The target is a Peptidase M15A C-terminal domain-containing protein from Chloroflexota; the sequence may be one domain of it.

Target sequence: MQADAEPGATERAQPSGGDAGDSSDLVCRRPVEDYGRVTLNGETLNRRTLGMLETAMALYAGPADLKRVAQGSYTDAVEGSFGTHAGGGAVDLSIRNPAAPAERLYDEVPALLRALRQAGFAAWYRDWDEVFPGSVPHIHAIAVGDAELSPAARRQLDGPAGYFRGFNGLPLDPPVADAWGGPLVCPWMAEPVVDRGRR

Starting nanobody, the binder, numbered sequentially from its first residue: QVQLVESGGGLVQPGGSLRLSCVDSRSTLSKYTMNWYRQAPGKERELVAALSDEGITKYADSVKGRFTISRDNAKNTVYLQMRDLKPEDTAVYYCNLLDGDTFKALPWGQGTQVTVSS

Predicted starting complex, target first:
């Protein structure tokens, strides 16, 4: 069971109304720990991750669709991802414009990453050819605290090139600095959650 | 199942030229990153050229200046123009179309053989 402290939204009184109308209650909201599987855009993820994506969508006011999952969790289908998606919590998100799918919304990337990080993801923009030869631009996101993270995803959070060390998560030597403002550490992330791979 | 169909290979002398083609009958090319790979006997498949859906190209160092990847969206065809061919270019050449949104590749085709020898 998760600890009782709530990230960022602890002073809100009750019930449904307060959360829906005030985005400060959404920042660092503690995820509901539901690991049931769902399908979104043909990809698998757990409900914990889906809930976090929905929180990010509520924080983000732009035209991108944060539920357009390009690669889900619990999959090894993309070899160039090196197993990061083999467990829970990891998703790749399209930055294509839903109203004009030939376009990518590059100008939205800072706002998208901010919303995702505020919702509890480690998140980075991956440029063309950055992950593997021919890889396409996307956002790579890992749901922090997911009990089912793959070992590779845990390393992207807490390894030598990890998010919480201020790096972009890729296994490079030297590690490459995060270009997007550094990690956002929600209060619930600092609680004694034994398998977050913070080391 | 739909497969990519490569063609245009053949036997050529060193210094010669070939143009490889790759066709996918059911896909709209404009949404794919397009790659050419090659595989010589006993070796792993290696990337030769890539063309992103936004027109960005990348080439293996061994073919830069000699090979050009291109596409014709009206014909649903990807090309690899090979010039100044060398014996070390001998391989089966495969095209690969990677979805620009999902990273899913279309199934590999059978490839087209290029043989460079005197």
């Amino acid at each position: 069971m998760q600890a009782d402290a709530e990230p960022g939204a602890t002073e809100r009184a009750q019930p449904s109304g307060g959360d829906a109308g005030d985005s400060s209650d959404l920042v660092c909201r503690r995820p509901v720990e539901d690991y049931g599987r769902v399908t979104l855009n043909g990809e698998t993820l757990n409900r914990r991750t889906l809930g976090m994506l929905e929180t990010a969508m509520a924080l983000y006011a732009g035209p991108a669709d944060l539920k357009r999952v390009a690669q889900g969790s619990y999959t090894d289908a993309v070899e160039g991802s090196f197993g990061t998606h083999a467990g829970g919590g990891a998703v790749d998100l399209s930055i294509r414009n839903p109203a004009a799918p030939a376009e990518r919304l590059y100008d939205e990337v800072p706002a998208l990453l901010r919303a995702l990080r505020q919702a509890g993801f480690a998140a980075w923009y991956r440029d063309w050819d950055e992950v593997f030869p021919g890889s396409v631009p996307h956002i790579h996101a890992i749901a922090v605290g997911d009990a089912e993270l793959s070992p590779a995803a845990r390393r992207q959070l807490d390894g030598p090139a990890g998010y919480f060390r201020g790096f972009n998560g890729l296994p490079l030597d030297p590690p490459v600095a995060d270009a997007w403002g550094g990690p956002l550490v929600c209060p619930w992330m600092a609680e004694p959650v034994v398998d977050r791979g913070r080391r | 199942q739909v497969q990519l169909v490569e063609s245009g290979g053949g036997l050529v002398q060193p210094g010669g030229s070939l143009r490889l083609s790759c066709v996918d009958s059911r896909s709209t090319l404009s949404k794919y990153t397009m790659n050419w790979y090659r595989q010589a006997p006993g070796k792993e498949r290696e990337l030769v050229a890539a063309l992103s859906d936004e027109g960005i190209t990348k080439y293996a160092d061994s073919v830069k200046g000699r090979f050009t990847i291109s596409r014709d969206n009206a014909k649903n065809t990807v090309y690899l123009q090979m010039r100044d061919l060398k014996p070390e270019d001998t391989a089966v050449y495969y095209c690969n179309l990677l979805d620009g949104d999902t990273f899913k590749a279309l199934p590999w085709g059978q490839g087209t053989q290029v043989t460079v020898s005197s």

Nothing here was tested at the bench: the structures are computed, and so is every effect on binding.

Q: The first step makes two substitutions in the starting nanobody, K58R in CDR2 and D101M in CDR3. One swaps a positive side chain for another, and the other swaps an acid for a nonpolar chain. How does the pair fare?

A: It ranks lower than the starting design, which remains the incumbent. There, K58 lies against the target's W128 and D129 and forms a salt bridge with D129, while D101 forms salt bridges with the target's R68 and R96 and a hydrogen bond to S94. In the variant, neither R58 nor M101 is placed with confidence. Methionine cannot offer arginines a negative charge, which probably hurts, but the step doesn't separate the two substitutions.

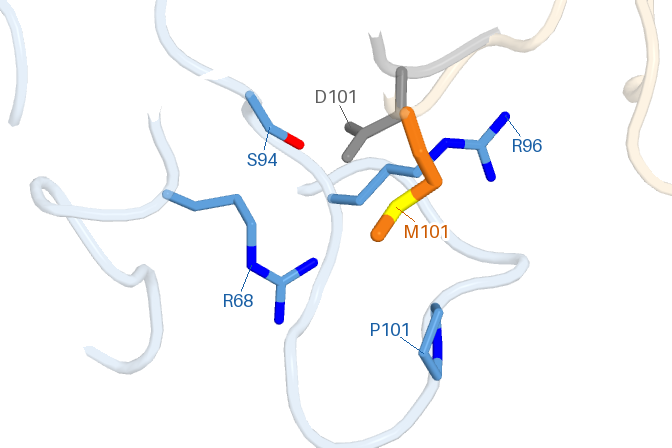
D101M, with the old side chain in gray, the new one in orange and the target's R68, S94, R96 and P101 in blue. Throughout, dashed lines are the polar contacts of just the one model drawn; the text counts only contacts that most of the models share.

Q: Next come two neighbors in CDR2, D53W and E54L. Both acids give way to large, mostly nonpolar side chains. Does the target accept the trade?

A: The modelled interface deteriorates badly, and both acids stay. In the incumbent, D53 forms salt bridges with the target's R96 and R104. E54 forms another with R104, and also meets Y106 through a hydrogen bond and direct packing. No reliable position emerges for W53 or L54. The likely reason is that two negative charges vanish in front of arginines, though the shares of the two substitutions can't be told apart.

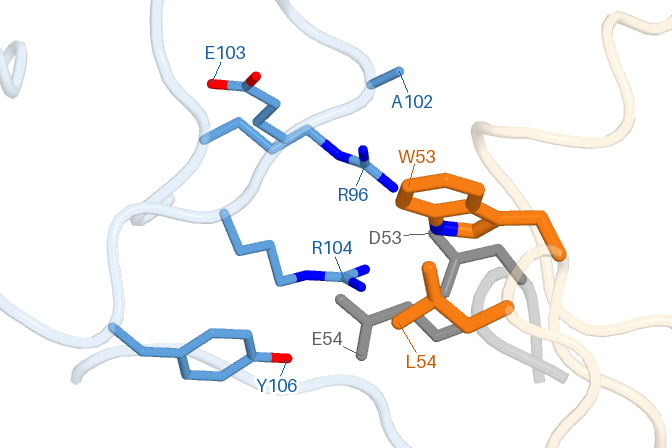
D53W and E54L, laid onto the earlier design's pose, near the target's R96, A102, E103, R104 and Y106.

Q: The third step turns to CDR3 with a single substitution, G100V. A residue without a side chain gains a small, branched, nonpolar one. What does that do?

A: The variant ranks far higher and becomes the incumbent, so V100 is carried forward. G100 only grazes the target's R96, R104 and V136, whereas V100 rests firmly against V136. Elsewhere, the side chain of T33 gains a hydrogen bond to the backbone of G134, and D53 loses its salt bridge with R96 while keeping the one with R104. A plausible reading is that valine supplies nonpolar surface that glycine lacks.

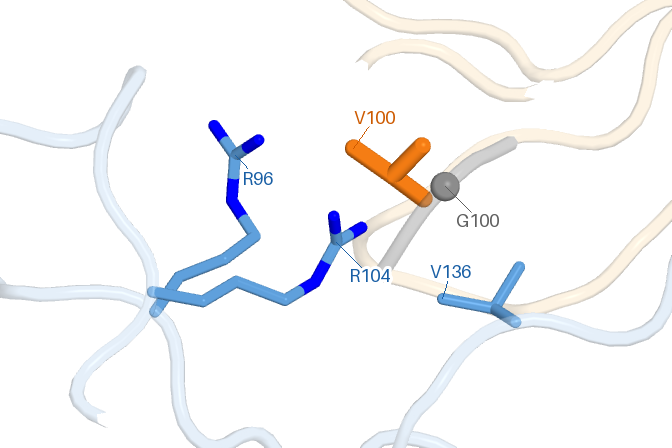
G100V, with the target's R96, R104 and V136.

Q: With V100 in place, S52 in CDR2 is exchanged for another polar residue, slightly larger: S52N. Is the difference small enough to pass?

A: It isn't, by the score: the variant is far inferior and S52 stays. Yet the contacts hardly suggest it. Both S52 and N52 lie against the target's W128, and the variant even gains a hydrogen bond from Y37 to the backbone of P133 and a salt bridge between D53 and R96. The listed contacts don't explain this result, which is a useful warning that a longer list of contacts need not mean a better predicted binder.

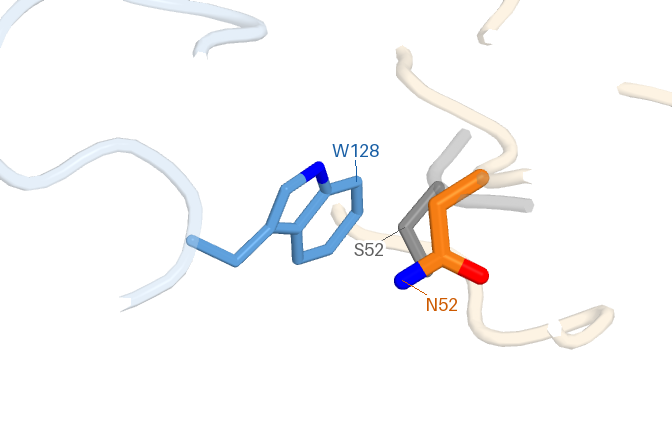
S52N, with the target's W128.

Q: What if D101 in CDR3 becomes its closest neutral relative, D101N? The size hardly changes, but the negative charge goes.

A: The substitution ranks far lower, and the incumbent keeps D101. The aspartate holds salt bridges with the target's R68 and R96; N101 has only faint contact with A70 and R96. K104 of the binder also loses its salt bridge with the target's E43, although D53 gains one with R96. Because asparagine is so similar in size, the missing charge is the most likely cause, and here no second substitution clouds the comparison.

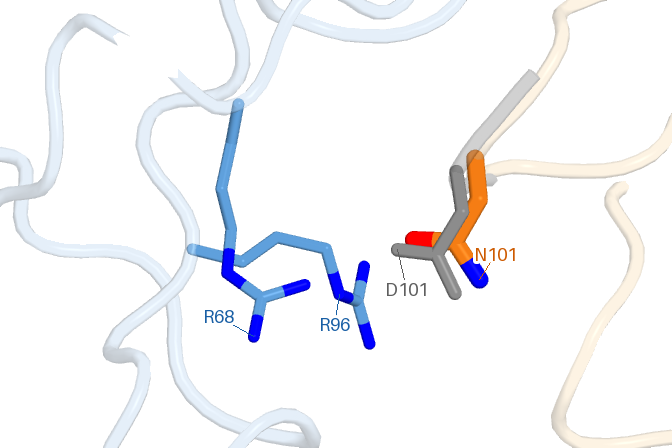
D101N, with the target's R68 and R96.

Q: D53 in CDR2 is now changed alone, to a small polar residue: D53S. Can a hydroxyl stand in for a carboxylate?

A: Not according to the model, which places this variant far below the incumbent. D53 forms a salt bridge with the target's R104, and S53 has no position that can be trusted. Serine is polar but uncharged, so it cannot replace that ionic contact, and this probably accounts for much of the drop. D53 is retained.

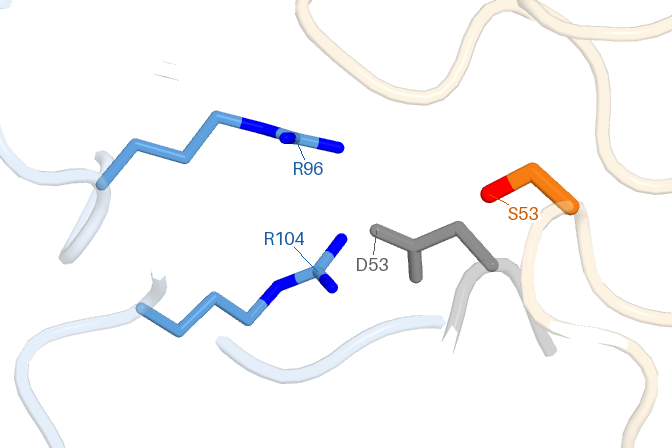
D53S, with the target's R96 and R104.

Q: Another double step follows: E54T in CDR2 together with D101G in CDR3. Two acids are replaced at once, one by a small polar residue and one by no side chain at all. Where does that leave the design?

A: Far below the incumbent, which is unchanged. E54 has its salt bridge with the target's R104 and its contacts with Y106, while D101 bridges R68 and R96. Neither T54 nor G101 settles into a dependable pose. Losing two negative charges beside arginines is a reasonable explanation. D101N has already shown that position 101 is sensitive by itself, but how much E54T contributes remains unknown.

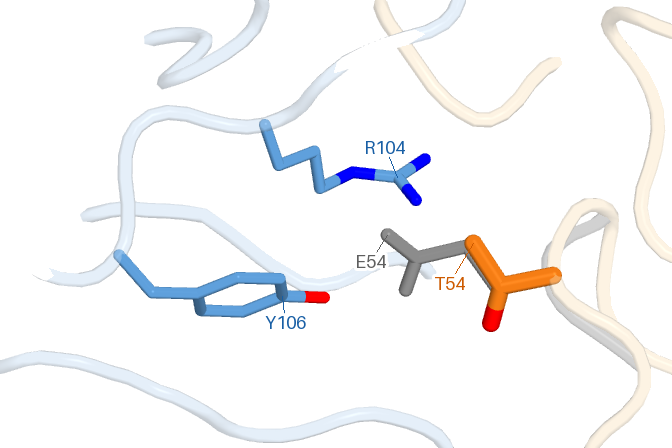
E54T, laid onto the earlier design's pose, with the target's R104 and Y106.

Q: D99, also in CDR3, is a third acid in this loop region to be neutralized, by D99Q. Does it behave like D101?

A: In rank, yes: the variant is far inferior by the score, and D99 is kept. In contacts, the two differ. D99 merely brushes the target's V136 and has no salt bridge to lose, while Q99 cannot be placed reliably. The contacts therefore give no clear reason for so large a fall. The safe lesson is only that a residue with little direct contact can still matter to the prediction.

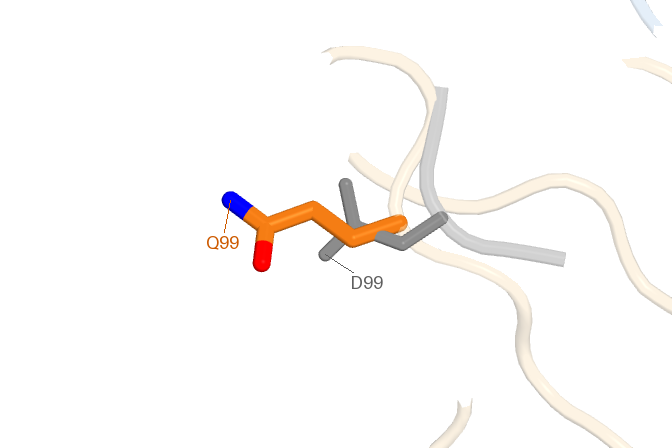
D99Q, with no target residue close enough to be drawn.

Q: The next step pairs T33W in CDR1 with L98I in CDR3. A small polar residue becomes a large aromatic one, and a leucine becomes its branched isomer. What is the combined effect?

A: The pair ranks higher, and both W33 and I98 join V100 in the incumbent. T33 offers just a hydrogen bond to the backbone of the target's G134; W33 keeps that bond and also covers R104, W128, V136 and P137. L98 touches F132, and I98 reaches both F132 and V136. N35 and Y37 gain hydrogen bonds to the backbones of G134 and P133, while K58 no longer lies against D129. Added aromatic and nonpolar contact probably helps, but this step can't divide the credit.

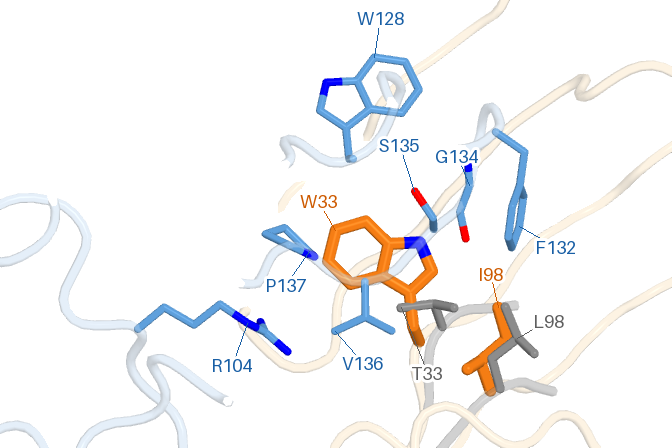
T33W and L98I, with the target's R104, W128, F132, G134, S135, V136 and P137.

Q: F103 in CDR3 is tried as a positively charged residue, F103R. Would a long, charged chain serve in place of an aromatic ring?

A: The modelled interface deteriorates sharply, so F103 remains. The phenylalanine sits among the target's A70, V78, D92, V136 and H138, a largely nonpolar set of neighbors despite the aspartate. R103 gets no trustworthy placement. Putting a charge where a nonpolar ring fits is the probable cost, and D92 nearby evidently doesn't make up for it.

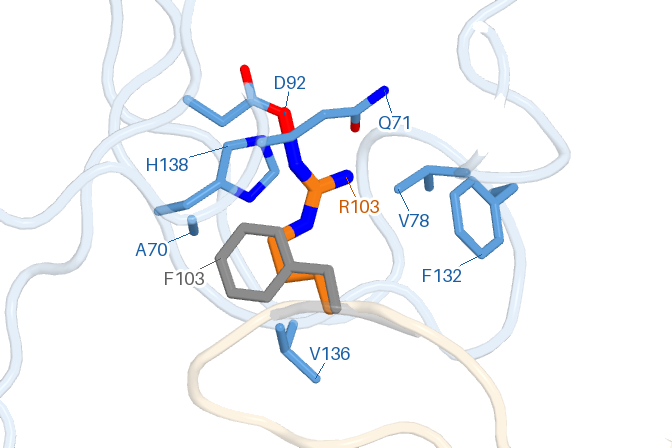
F103R, with the target's A70, Q71, V78, D92, F132, V136 and H138.

Q: Position 53 returns, now with W33, I98 and V100 around it. The substitution is D53G, which removes the side chain altogether. Has the new setting made the aspartate dispensable?

A: It hasn't: the variant ranks far lower. In this incumbent, D53 forms salt bridges with both R96 and R104 of the target, and G53 is not positioned with any confidence. Glycine has no charge to offer arginine, just as serine had none. The same large penalty in two backgrounds strengthens the inference that an acid is wanted here. D53 stays.

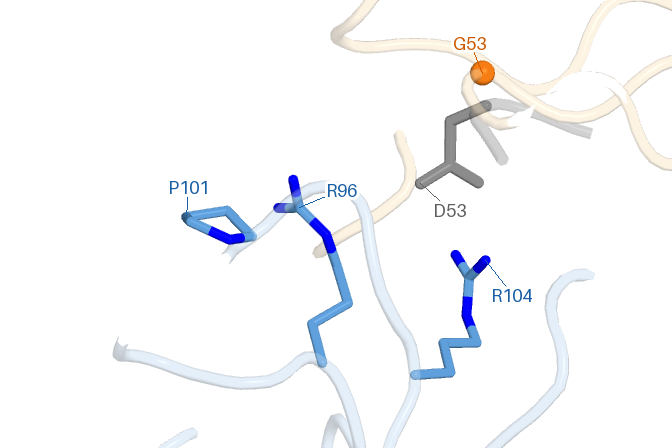
D53G, laid onto the earlier design's pose, with the target's R96, P101 and R104.

Q: What happens if V100 in CDR3 goes back to the original residue, by V100G, while W33 and I98 are kept?

A: The rank is essentially unchanged, and the incumbent keeps V100. There, the valine lies against the target's R96. With glycine, the backbone of residue 100 forms a hydrogen bond to R104, and D101 settles against R96. These new contacts may offset the lost side chain. Valine's early benefit thus seems to depend on its surroundings: large in the first background, it is not evident in this one.

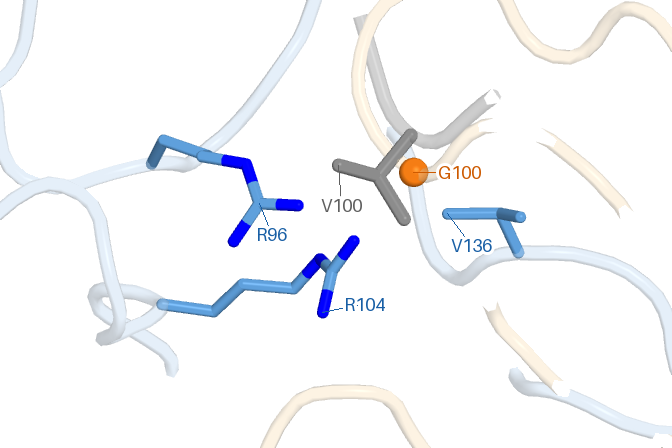
V100G, with the target's R96, R104 and V136.

Q: The same position is then taken the other way, to a slightly larger nonpolar residue, V100I. Is more side chain better?

A: The variant is inferior by the score, though not drastically, and V100 stays. I100 keeps the valine's contact with the target's R96, but D53 loses its salt bridge with that same arginine. The extra bulk may disturb the ionic contact nearby, and no new contact appears in compensation.

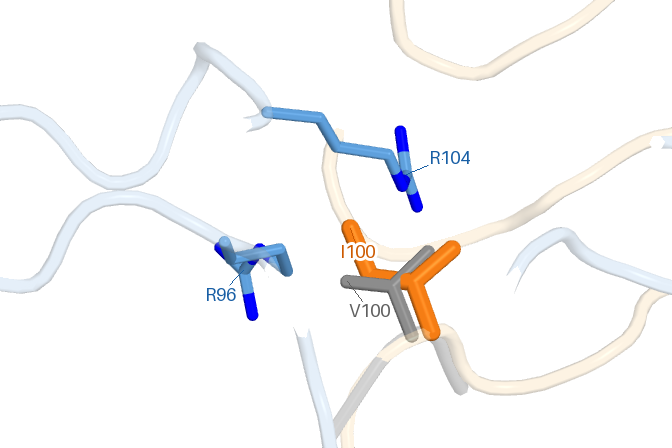
V100I, with the target's R96 and R104.

Q: A50 in CDR2 has so far gone unmentioned, since it makes no steady contact with the target. The step is A50L, a larger nonpolar side chain. Does it find anything to touch?

A: It does, and the variant ranks higher, so L50 enters the incumbent beside W33, I98 and V100. L50 lies against the target's W128, and F103 also gains contact with Q71. Leucine probably helps by presenting more nonpolar surface to the tryptophan than alanine can.

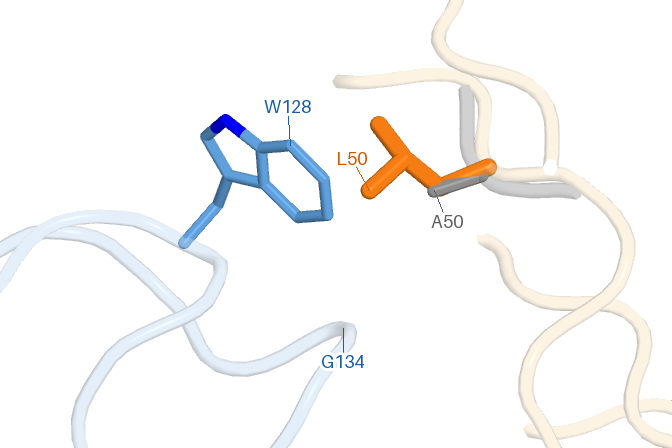
A50L, with the target's W128 and G134.

Q: In CDR1, N35 is replaced by a much larger aromatic residue, N35Y. Could another ring add to what W33 provides?

A: The model says otherwise, ranking the variant far lower. N35 lies against the target's G134 and its side chain forms a hydrogen bond to that residue's backbone. Y35 has no pose worth relying on. Tyrosine is polar too, so its far greater size is the likelier problem. N35 is kept.

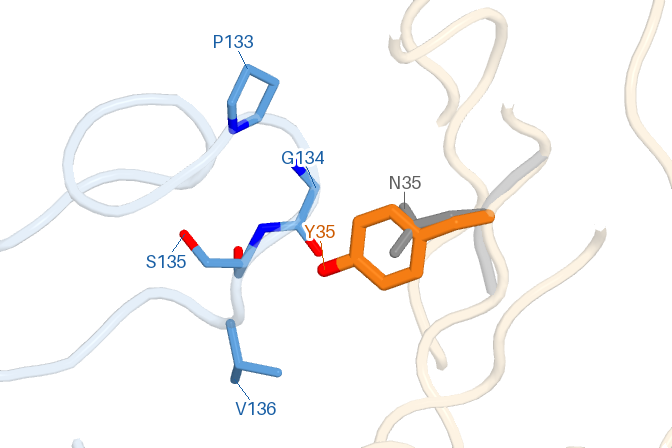
N35Y, laid onto the earlier design's pose, with the target's P133, G134, S135 and V136.

Q: I98 in CDR3 is returned to the starting residue by I98L, with W33 left in place. Are two isomers of equal size interchangeable?

A: Far from it: the modelled interface deteriorates greatly, and I98 stays. The isoleucine touches the target's F132 and V136, while L98 is left without a confident placement. Size and polarity are matched, so the difference in shape is the probable cause. The step also shows that isoleucine matters to this background, where W33 alone doesn't sustain the rank.

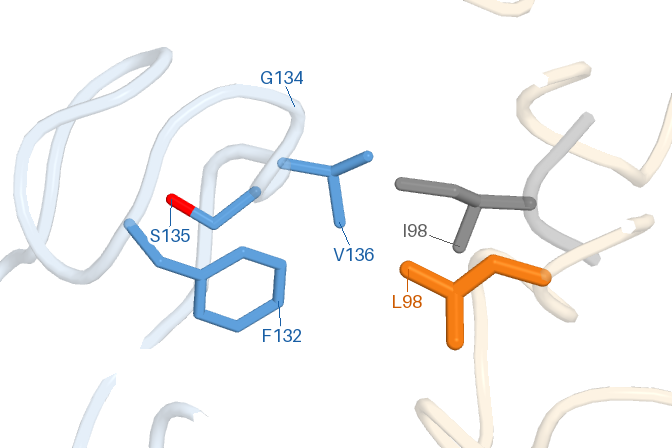
I98L, with the target's F132, G134, S135 and V136.

Q: K58 in CDR2 now has its charge reversed, by K58E. How does the target respond?

A: The variant falls far below the incumbent, which retains K58. The lysine lies against the target's W128, and E58 cannot be placed dependably. The target's D129, a partner of K58 in the starting design, is close by, so a negative charge here may well be repelled.

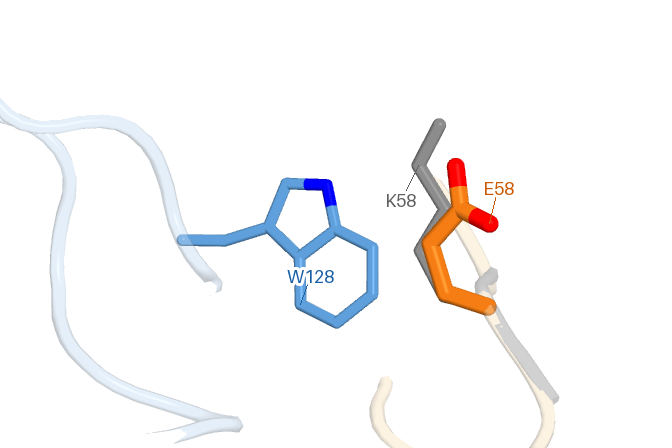
K58E, laid onto the earlier design's pose, with the target's W128.

Q: W33 in CDR1 is exchanged for a long, flexible, nonpolar residue, W33M. Is nonpolar character enough at this position?

A: Apparently not, as the variant ranks far lower and W33 is kept. The tryptophan covers the target's R104, W128, V136 and P137, and its side chain forms a hydrogen bond to the backbone of G134. M33 has no reliable pose. Methionine lacks both the broad aromatic surface and the ability to make that hydrogen bond, which likely explains the loss.

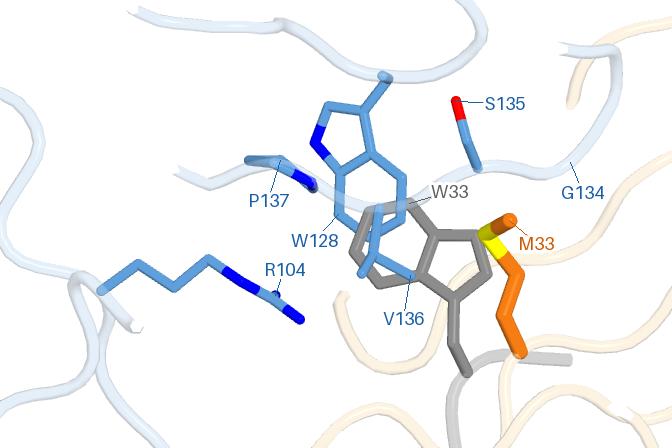
W33M, with the target's R104, W128, G134, S135, V136 and P137.

The overall best design is therefore the incumbent carrying T33W, A50L, L98I and G100V. It ranks far higher than the starting nanobody, and its computed interface is confident.

Final sequence: QVQLVESGGGLVQPGGSLRLSCVDSRSTLSKYWMNWYRQAPGKERELVALLSDEGITKYADSVKGRFTISRDNAKNTVYLQMRDLKPEDTAVYYCNLIDVDTFKALPWGQGTQVTVSS

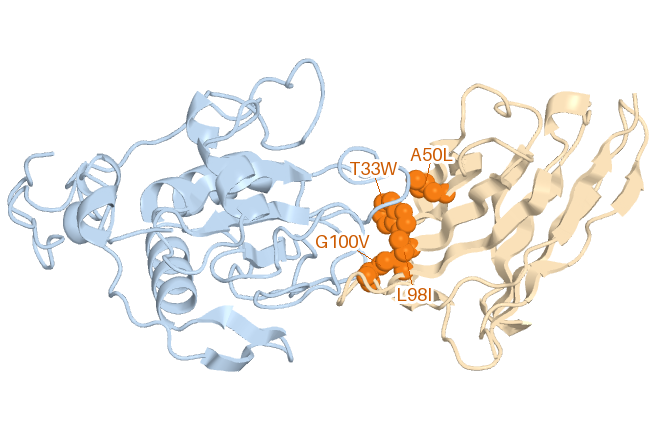
The whole final complex, with the target in pale blue, the binder in pale orange and the side chains that differ from the start as orange spheres.

What, then, does this target want from a binder? The predictions favor acids facing its arginines. D53 answers R104, and sometimes R96, while D101 answers R68 and R96; neutral replacements tested alone at either position rank far lower. E54 appears to play a similar part with R104 and Y106, but it was only ever changed alongside another acid, so its own weight is uncertain.

Around W128, G134 and V136, the predictions favor well-fitted nonpolar and aromatic surface. Position 33 suits tryptophan, with methionine a poor substitute; position 50 gains from leucine; and position 98 prefers isoleucine once W33 is present. F103 should remain a nonpolar ring rather than a charged chain. N35 is best left as a compact polar residue that can reach the backbone of G134. At position 100, valine helps greatly in the original background, yet glycine does about as well later and isoleucine does worse, so moderate size is the safer choice.

K58 is best kept positive: glutamate ranks far lower, while arginine was tried only together with D101M and remains unresolved. S52 and D99 are also better left alone, although their contacts don't reveal why. Above all, the predictions advise against removing acids that face arginines, placing charge in the pocket around F103, or assuming that similar side chains are interchangeable.